Biochemist: The target is a tail protein.

Target sequence: MSKTSEPIALSAPIKRGDTEITEIVLRKPASGELRGLKLTDLLNGDVSATIRLVPRISQPSLTEQEVAAMDPADLYDCADEIAGFLSWKRVKALESQEA

Starting minibinder sequence: STLEALYALIPEAEGDDAVAVSMLISMHKFISTYIKENSPEASRILLESRKADTERKLAASADDPLLVEAYSTALASIKRELQ

Backbone model:
Amino acid sequence: MSKTSEPIALSAPIKRGDTEITEIVLRKPASGELRGLKLTDLLNGDVSATIRLVPRISQPSLTEQEVAAMDPADLYDCADEIAGFLSWKRVKALESQEA
Amino acid sequence: STLEALYALIPEAEGDDAVAVSMLISMHKFISTYIKENSPEASRILLESRKADTERKLAASADDPLLVEAYSTALASIKRELQ
Repeated sequence: MSKTSEPIALSAPIKRGDTEITEIVLRKPASGELRGLKLTDLLNGDVSATIRLVPRISQPSLTEQEVAAMDPADLYDCADEIAGFLSWKRVKALESQEA
Repeated sequence: STLEALYALIPEAEGDDAVAVSMLISMHKFISTYIKENSPEASRILLESRKADTERKLAASADDPLLVEAYSTALASIKRELQ
């Protein structure tokens, strides 16, 4: 079982000098990689939480500045993958916290 | 509101339906925060992308009334923001 996402093709490539990143893969975060982040924020697709987590789990590694400048459609794709990693079994917990 | 309508579907949803509804709730919250914090031009890019994807998923779910309701609810909210 792979602990990575399917490749995410970026609508707007991330430029690094003479090179471009056109595709990234996210891997399922380890517990330490969630430090400082609320699980409920990630399950809800919180923009700030997504910008903070993606640099920790992307392949190739991205900086927070690069993620913050990402095309909004691409940023959403990242948030969607992260929510997928975190399992639907948490839906009931979200209901009690999100009332 | 859109969130109230989506949350109302959770008790009825099982398995993959519950995952889909939870992802629509997350999508709606992401969009809402993004619009508040970013330019109208950036927001429109996001909204158009989410509209197209939601339309595809609605069409693919035609034989599941719960998902039709969920995707239709989310799609109406996106269209309202694009007006």

Structural biologist: Every structure and binding effect discussed here is a computational prediction, not a measurement.

Biochemist: What happens when the binder changes Y to R at position 7, V to R at position 19 and K to V at position 29?

Structural biologist: Predicted affinity is about the same, so the starting design remains the current lead. Binder position 7 loses target E98, while V29 gives up lysine's salt bridge to that glutamate and its hydrogen bond to target N44. Position 19 trades contact with target W88 for a hydrogen bond to target S87, which may compensate.

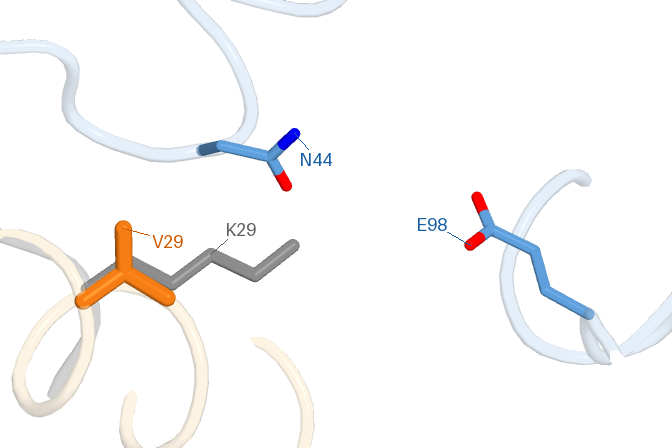
K to V at position 29, with the old side chain gray, the new one orange, and target N44 and E98 blue. Here and below, any dashes link polar atoms that lie close in one sampled model; the text counts only contacts that most of the models share.

Biochemist: What about S to A at position 49?

Structural biologist: This variant is predicted to bind worse. The serine, in binder helix 3, only grazes target A73, yet with alanine the binder cannot be placed reliably. That faint contact doesn't explain the loss.

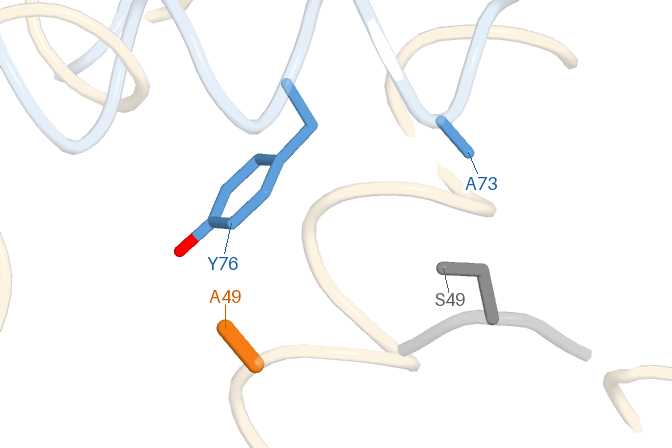
S to A at position 49, overlaid on the earlier pose, with target A73 and Y76.

Biochemist: And T to I at position 33, with L to V at position 46?

Structural biologist: Predicted affinity is lower. In the current lead, T33 rests against target V47 and L46 against target P72. The variant's position is uncertain, so its contacts are unknown and neither edit can be singled out.

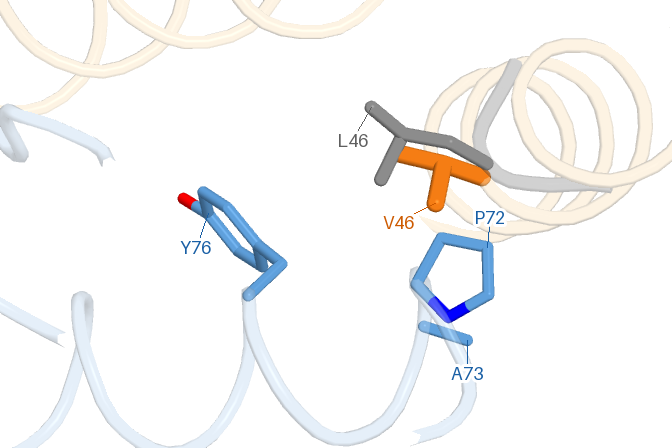
L to V at position 46, overlaid on the earlier pose, with target P72, A73 and Y76.

Biochemist: How do V to A at position 19 and S to F at position 26 fare?

Structural biologist: The variant is predicted to bind far better and becomes the current lead. In binder helix 2, S26 touches target N44 and hydrogen-bonds to the target's L43 backbone. F26 instead lies against target L43, G45, Y76, A79, D80 and A83, and the binder shifts. Position 19 loses target W88. Burying a broad, nonpolar ring probably drives the gain, though the edits aren't separated.

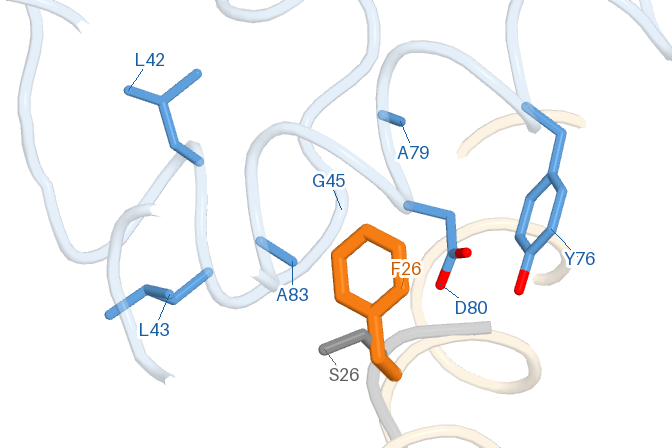
S to F at position 26, with target L43, G45, Y76, A79, D80 and A83.

Biochemist: What does S to F at position 49 do?

Structural biologist: It gives far lower predicted affinity, with no dependable binding arrangement. Serine's light touch on target A73 says little about why. The ring may crowd the site, but size cannot also explain the loss with alanine.

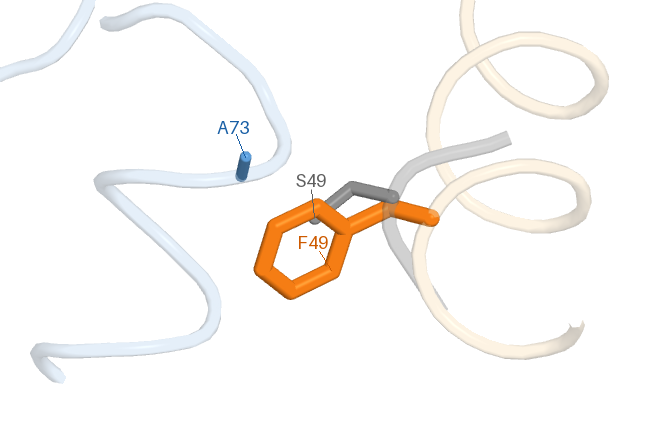
S to F at position 49, with target A73.

Biochemist: How about G to H at position 15 and I to F at position 45?

Structural biologist: That variant is predicted to bind far worse and cannot be placed with confidence. Binder G15 sits in a loop without lasting target contact, while I45 meets target P72. The loop may need glycine's flexibility, or the ring may fit poorly against the proline.

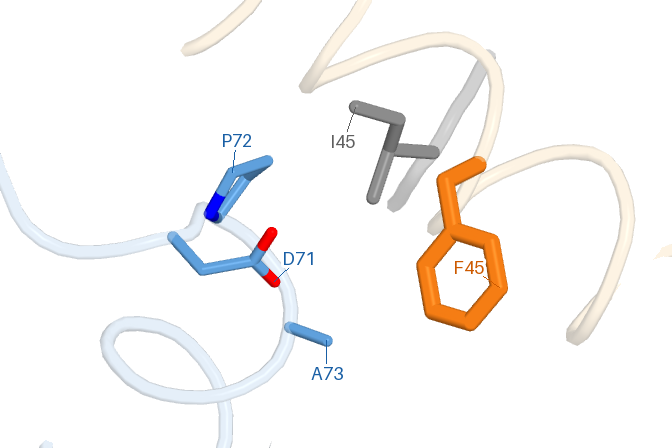
I to F at position 45, with target D71, P72 and A73.

Biochemist: And M to R at position 23?

Structural biologist: Predicted affinity is higher, making this the current lead. Methionine only brushes target Y76 and D80, whereas arginine forms a salt bridge with D80 and lies against target W88. A long, positive side chain seems well suited to an acid near an aromatic ring. Binder A19 and F26 also gain contact with that tryptophan, and binder D16 pairs with target K92, although T33 leaves target V47.

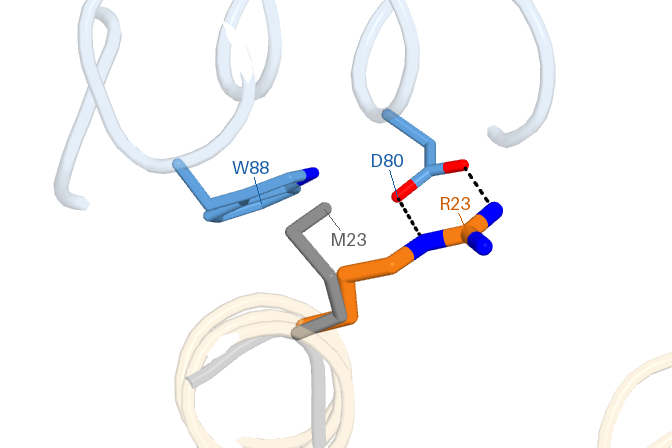
M to R at position 23, with target D80 and W88.

Biochemist: What about L to V at position 46 alone?

Structural biologist: Predicted affinity is essentially unchanged, and the current lead keeps leucine. The shorter valine retains target P72 but loses target Y76. Binder K29 also loses target N44, and binder Y34 loses target P72. This tolerance hints that I33 causes the earlier pair's decline, but the surrounding design differs.

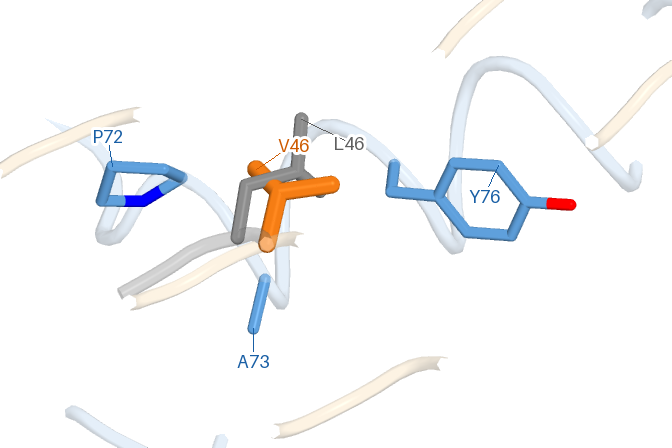
L to V at position 46, with target P72, A73 and Y76.

Biochemist: What comes of F to R at position 30, I to L at position 45 and L to Y at position 46?

Structural biologist: Predicted affinity is far lower, and no reliable arrangement emerges. In the current lead, F30 nestles among target G45, V47, L75, Y76 and A79. Binder I45 and L46 cover target P72, with L46 also reaching target Y76. Putting a charge into the largely nonpolar site of F30 is plausibly costly, though the other edits may contribute.

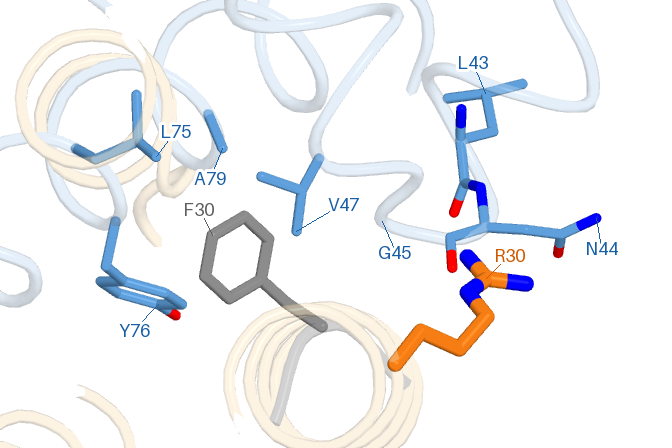
F to R at position 30, overlaid on the earlier pose, with target G45, V47, L75, Y76 and A79.

Biochemist: And A to R at position 19, A to E at position 42 and S to Q at position 49?

Structural biologist: This combination is predicted to bind far worse. Where alanine touches target W88, R19 brings a positive charge near target K92. Binder E42 still only skims target P72, and Q49 makes fuller contact with target A73. Salt bridges from binder D16 to target K92 and binder R50 to target D77 disappear. Repulsion may contribute in this pose, although the earlier variant containing R19 shows no net penalty.

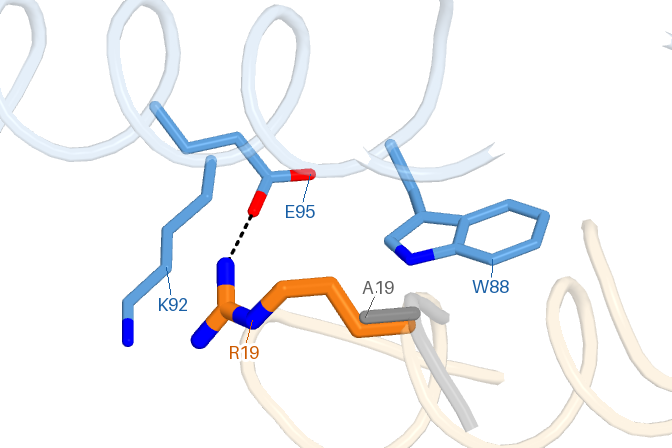
A to R at position 19, with target W88, K92 and E95.

Biochemist: How about R to V at position 23, F to V at position 26 and I to Y at position 45?

Structural biologist: Together they give much lower predicted affinity. V23 touches target A83 instead of D80 and W88, V26 keeps only target L43 and A83, and binder D16 loses target K92. Y45 retains target P72 and hydrogen-bonds to target D71, while binder I31 and T33 gain target Y76 and V47, respectively. Those additions apparently cannot replace the ring and salt bridges.

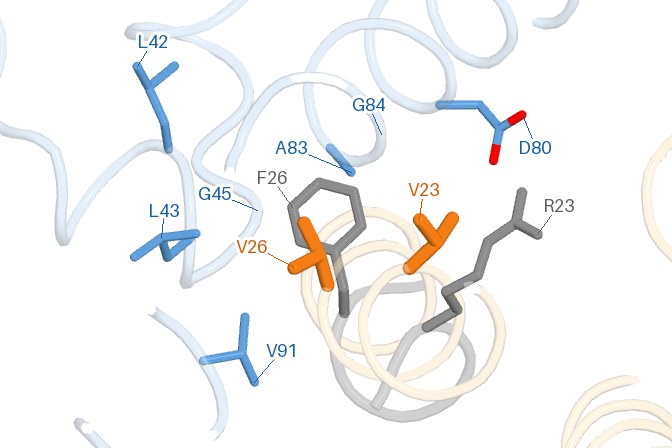
F to V at position 26 and R to V at position 23, with target L43, G45, D80, A83 and V91.

Biochemist: What does F to I at position 26 do by itself?

Structural biologist: The variant is predicted to bind far worse. Isoleucine touches target L43, A83 and V91 but misses G45, Y76, A79 and W88. Binder A19 and R23 also lose target W88, and D16 loses target K92, although T33 regains target V47. Hydrophobicity alone seems insufficient here without the ring's reach and flat shape.

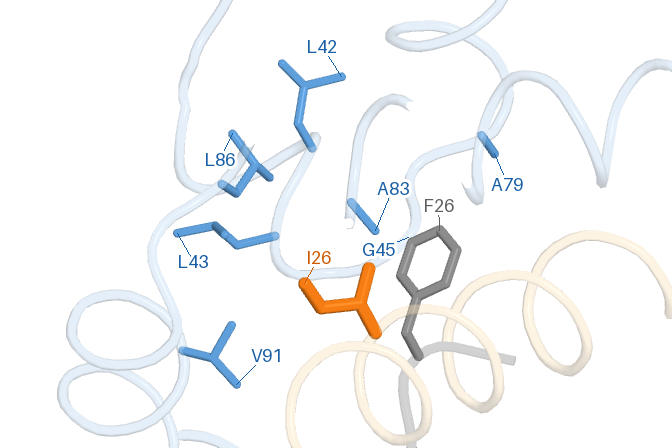
F to I at position 26, with target L43, G45, A79, A83 and V91.

Biochemist: And F to L at position 30, with A to V at position 42?

Structural biologist: Predicted affinity is far lower, and the binder's placement is uncertain. Binder A42 hardly reaches target P72, whereas F30 spans the target patch around V47, L75 and Y76. Leucine may underfill that patch, but an effect of the valine cannot be excluded.

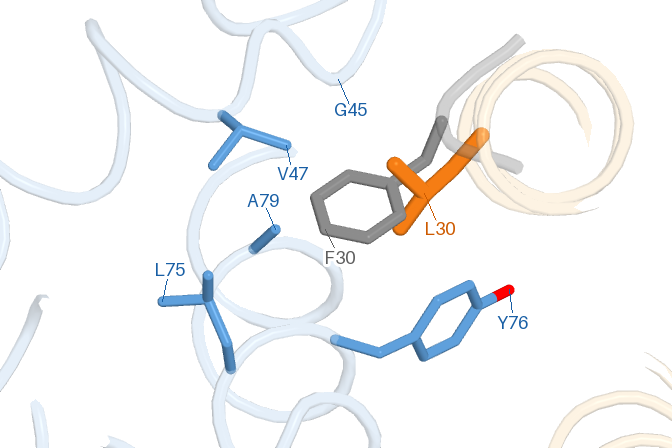
F to L at position 30, with target G45, V47, L75, Y76 and A79.

Biochemist: What about I to T at position 45 and R to Y at position 50?

Structural biologist: This pair is predicted to bind much worse. T45 still meets target P72, Y50 still meets target Y76, and binder T33 regains target V47. However, tyrosine cannot reproduce arginine's salt bridge to target D77, and threonine offers the proline less nonpolar surface. Either could matter.

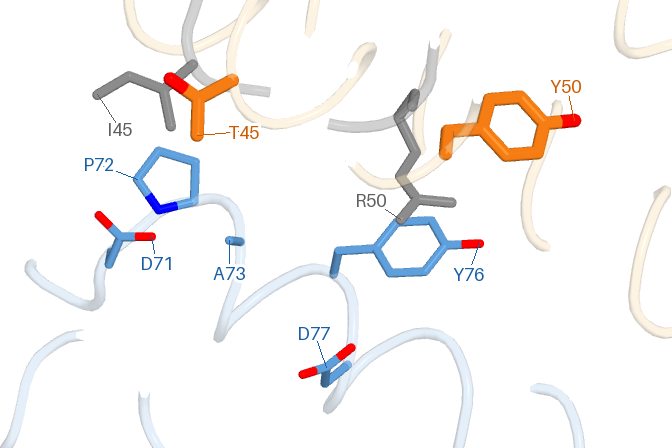
R to Y at position 50 and I to T at position 45, with target P72, Y76 and D77.

Biochemist: How do Y to R at position 7, I to L at position 10 and T to N at position 33 fare?

Structural biologist: The variant is predicted to bind better and becomes the current lead. In binder helix 1, Y7 and I10 have no stable target contacts in the preceding lead. Now R7 forms salt bridges with target E95 and E98, and L10 rests against target K92 and E95. N33 replaces threonine's glancing contacts with hydrogen bonds to the target backbone at N44 and G45.

Binder S22 also gains target V91, binder I25 touches target E95, and binder K29 forms a salt bridge with it, while D16 loses target K92. Charge matching and backbone bonding may both help, but no edit is isolated.

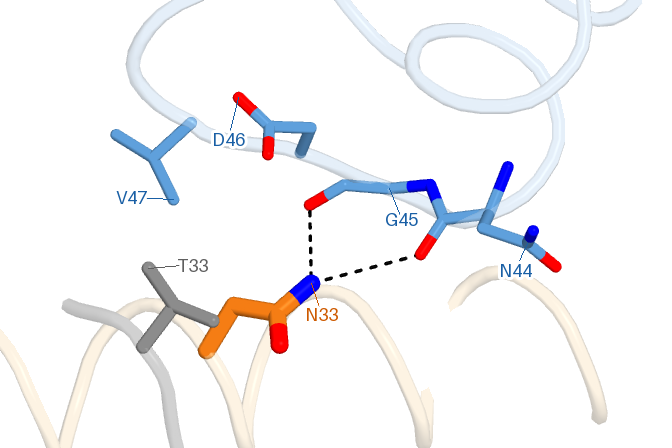
T to N at position 33, with target N44, G45, D46 and V47.

Biochemist: And N to E at position 33, with L to F at position 46?

Structural biologist: Predicted affinity is far lower. E33 trades asparagine's hydrogen bonds for one to the target's V47 backbone and places a negative charge against target D46. F46 adds target A73 to P72 and Y76. Binder A18 gains target K92 and F26 gains target N44, but Y34 loses target V47, I45 loses target P72, and R50 loses its bridge to target D77. Repulsion and a bulky ring displacing its neighbors are both plausible causes.

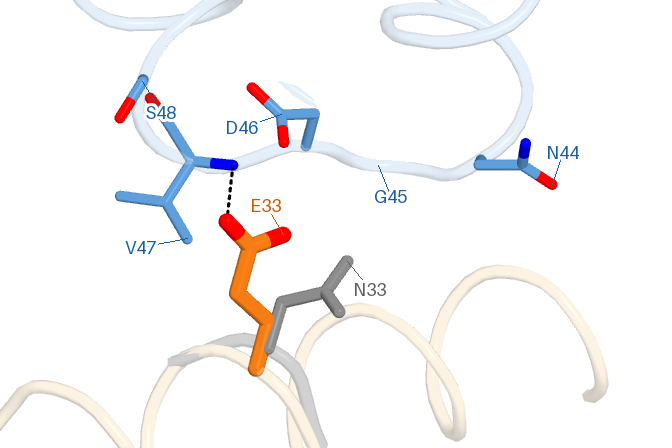
N to E at position 33, with target N44, G45, D46 and V47.

Biochemist: Which design comes out best overall?

Structural biologist: The one carrying R7, L10, A19, R23, F26 and N33. It is predicted to bind far better than the start, with a confidently modelled interface.

Its sequence: STLEALRALLPEAEGDDAAAVSRLIFMHKFISNYIKENSPEASRILLESRKADTERKLAASADDPLLVEAYSTALASIKRELQ

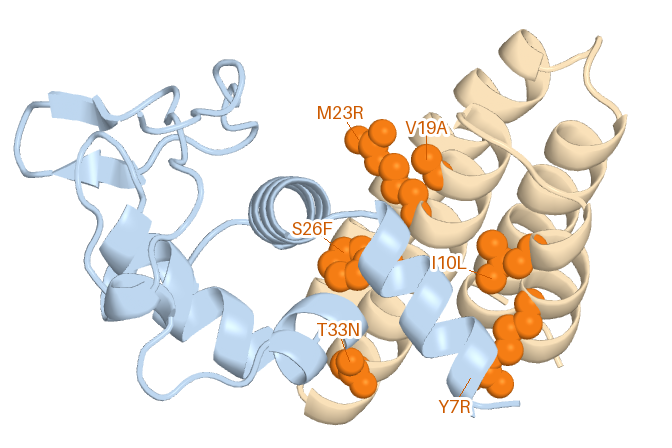
The whole final complex, with the target pale blue, the binder pale orange and side chains that differ from the start as orange spheres.

Biochemist: So what does this target want from a binder?

Structural biologist: The predictions favor phenylalanines at binder positions 26 and 30, covering the target surface around L43, G45, V47, Y76 and A79. The evidence is most direct for position 26. Beside them, binder Y34, I45 and L46 supply nonpolar contact with target P72, and valine is tolerated at 46.

Around that core, they favor positive side chains facing target acids: R23 at target D80, R50 at target D77, and R7 and K29 at target E95 and E98. A neutral hydrogen-bonding asparagine at 33 appears to suit the target backbone at N44 and G45.

They disfavor smaller aliphatic residues at 26 and replacing binder S49. Less certainly, because the edits come in groups, they argue against losing the ring at 30, adding rings at 45 or 46, and placing like charges beside target D46 or K92.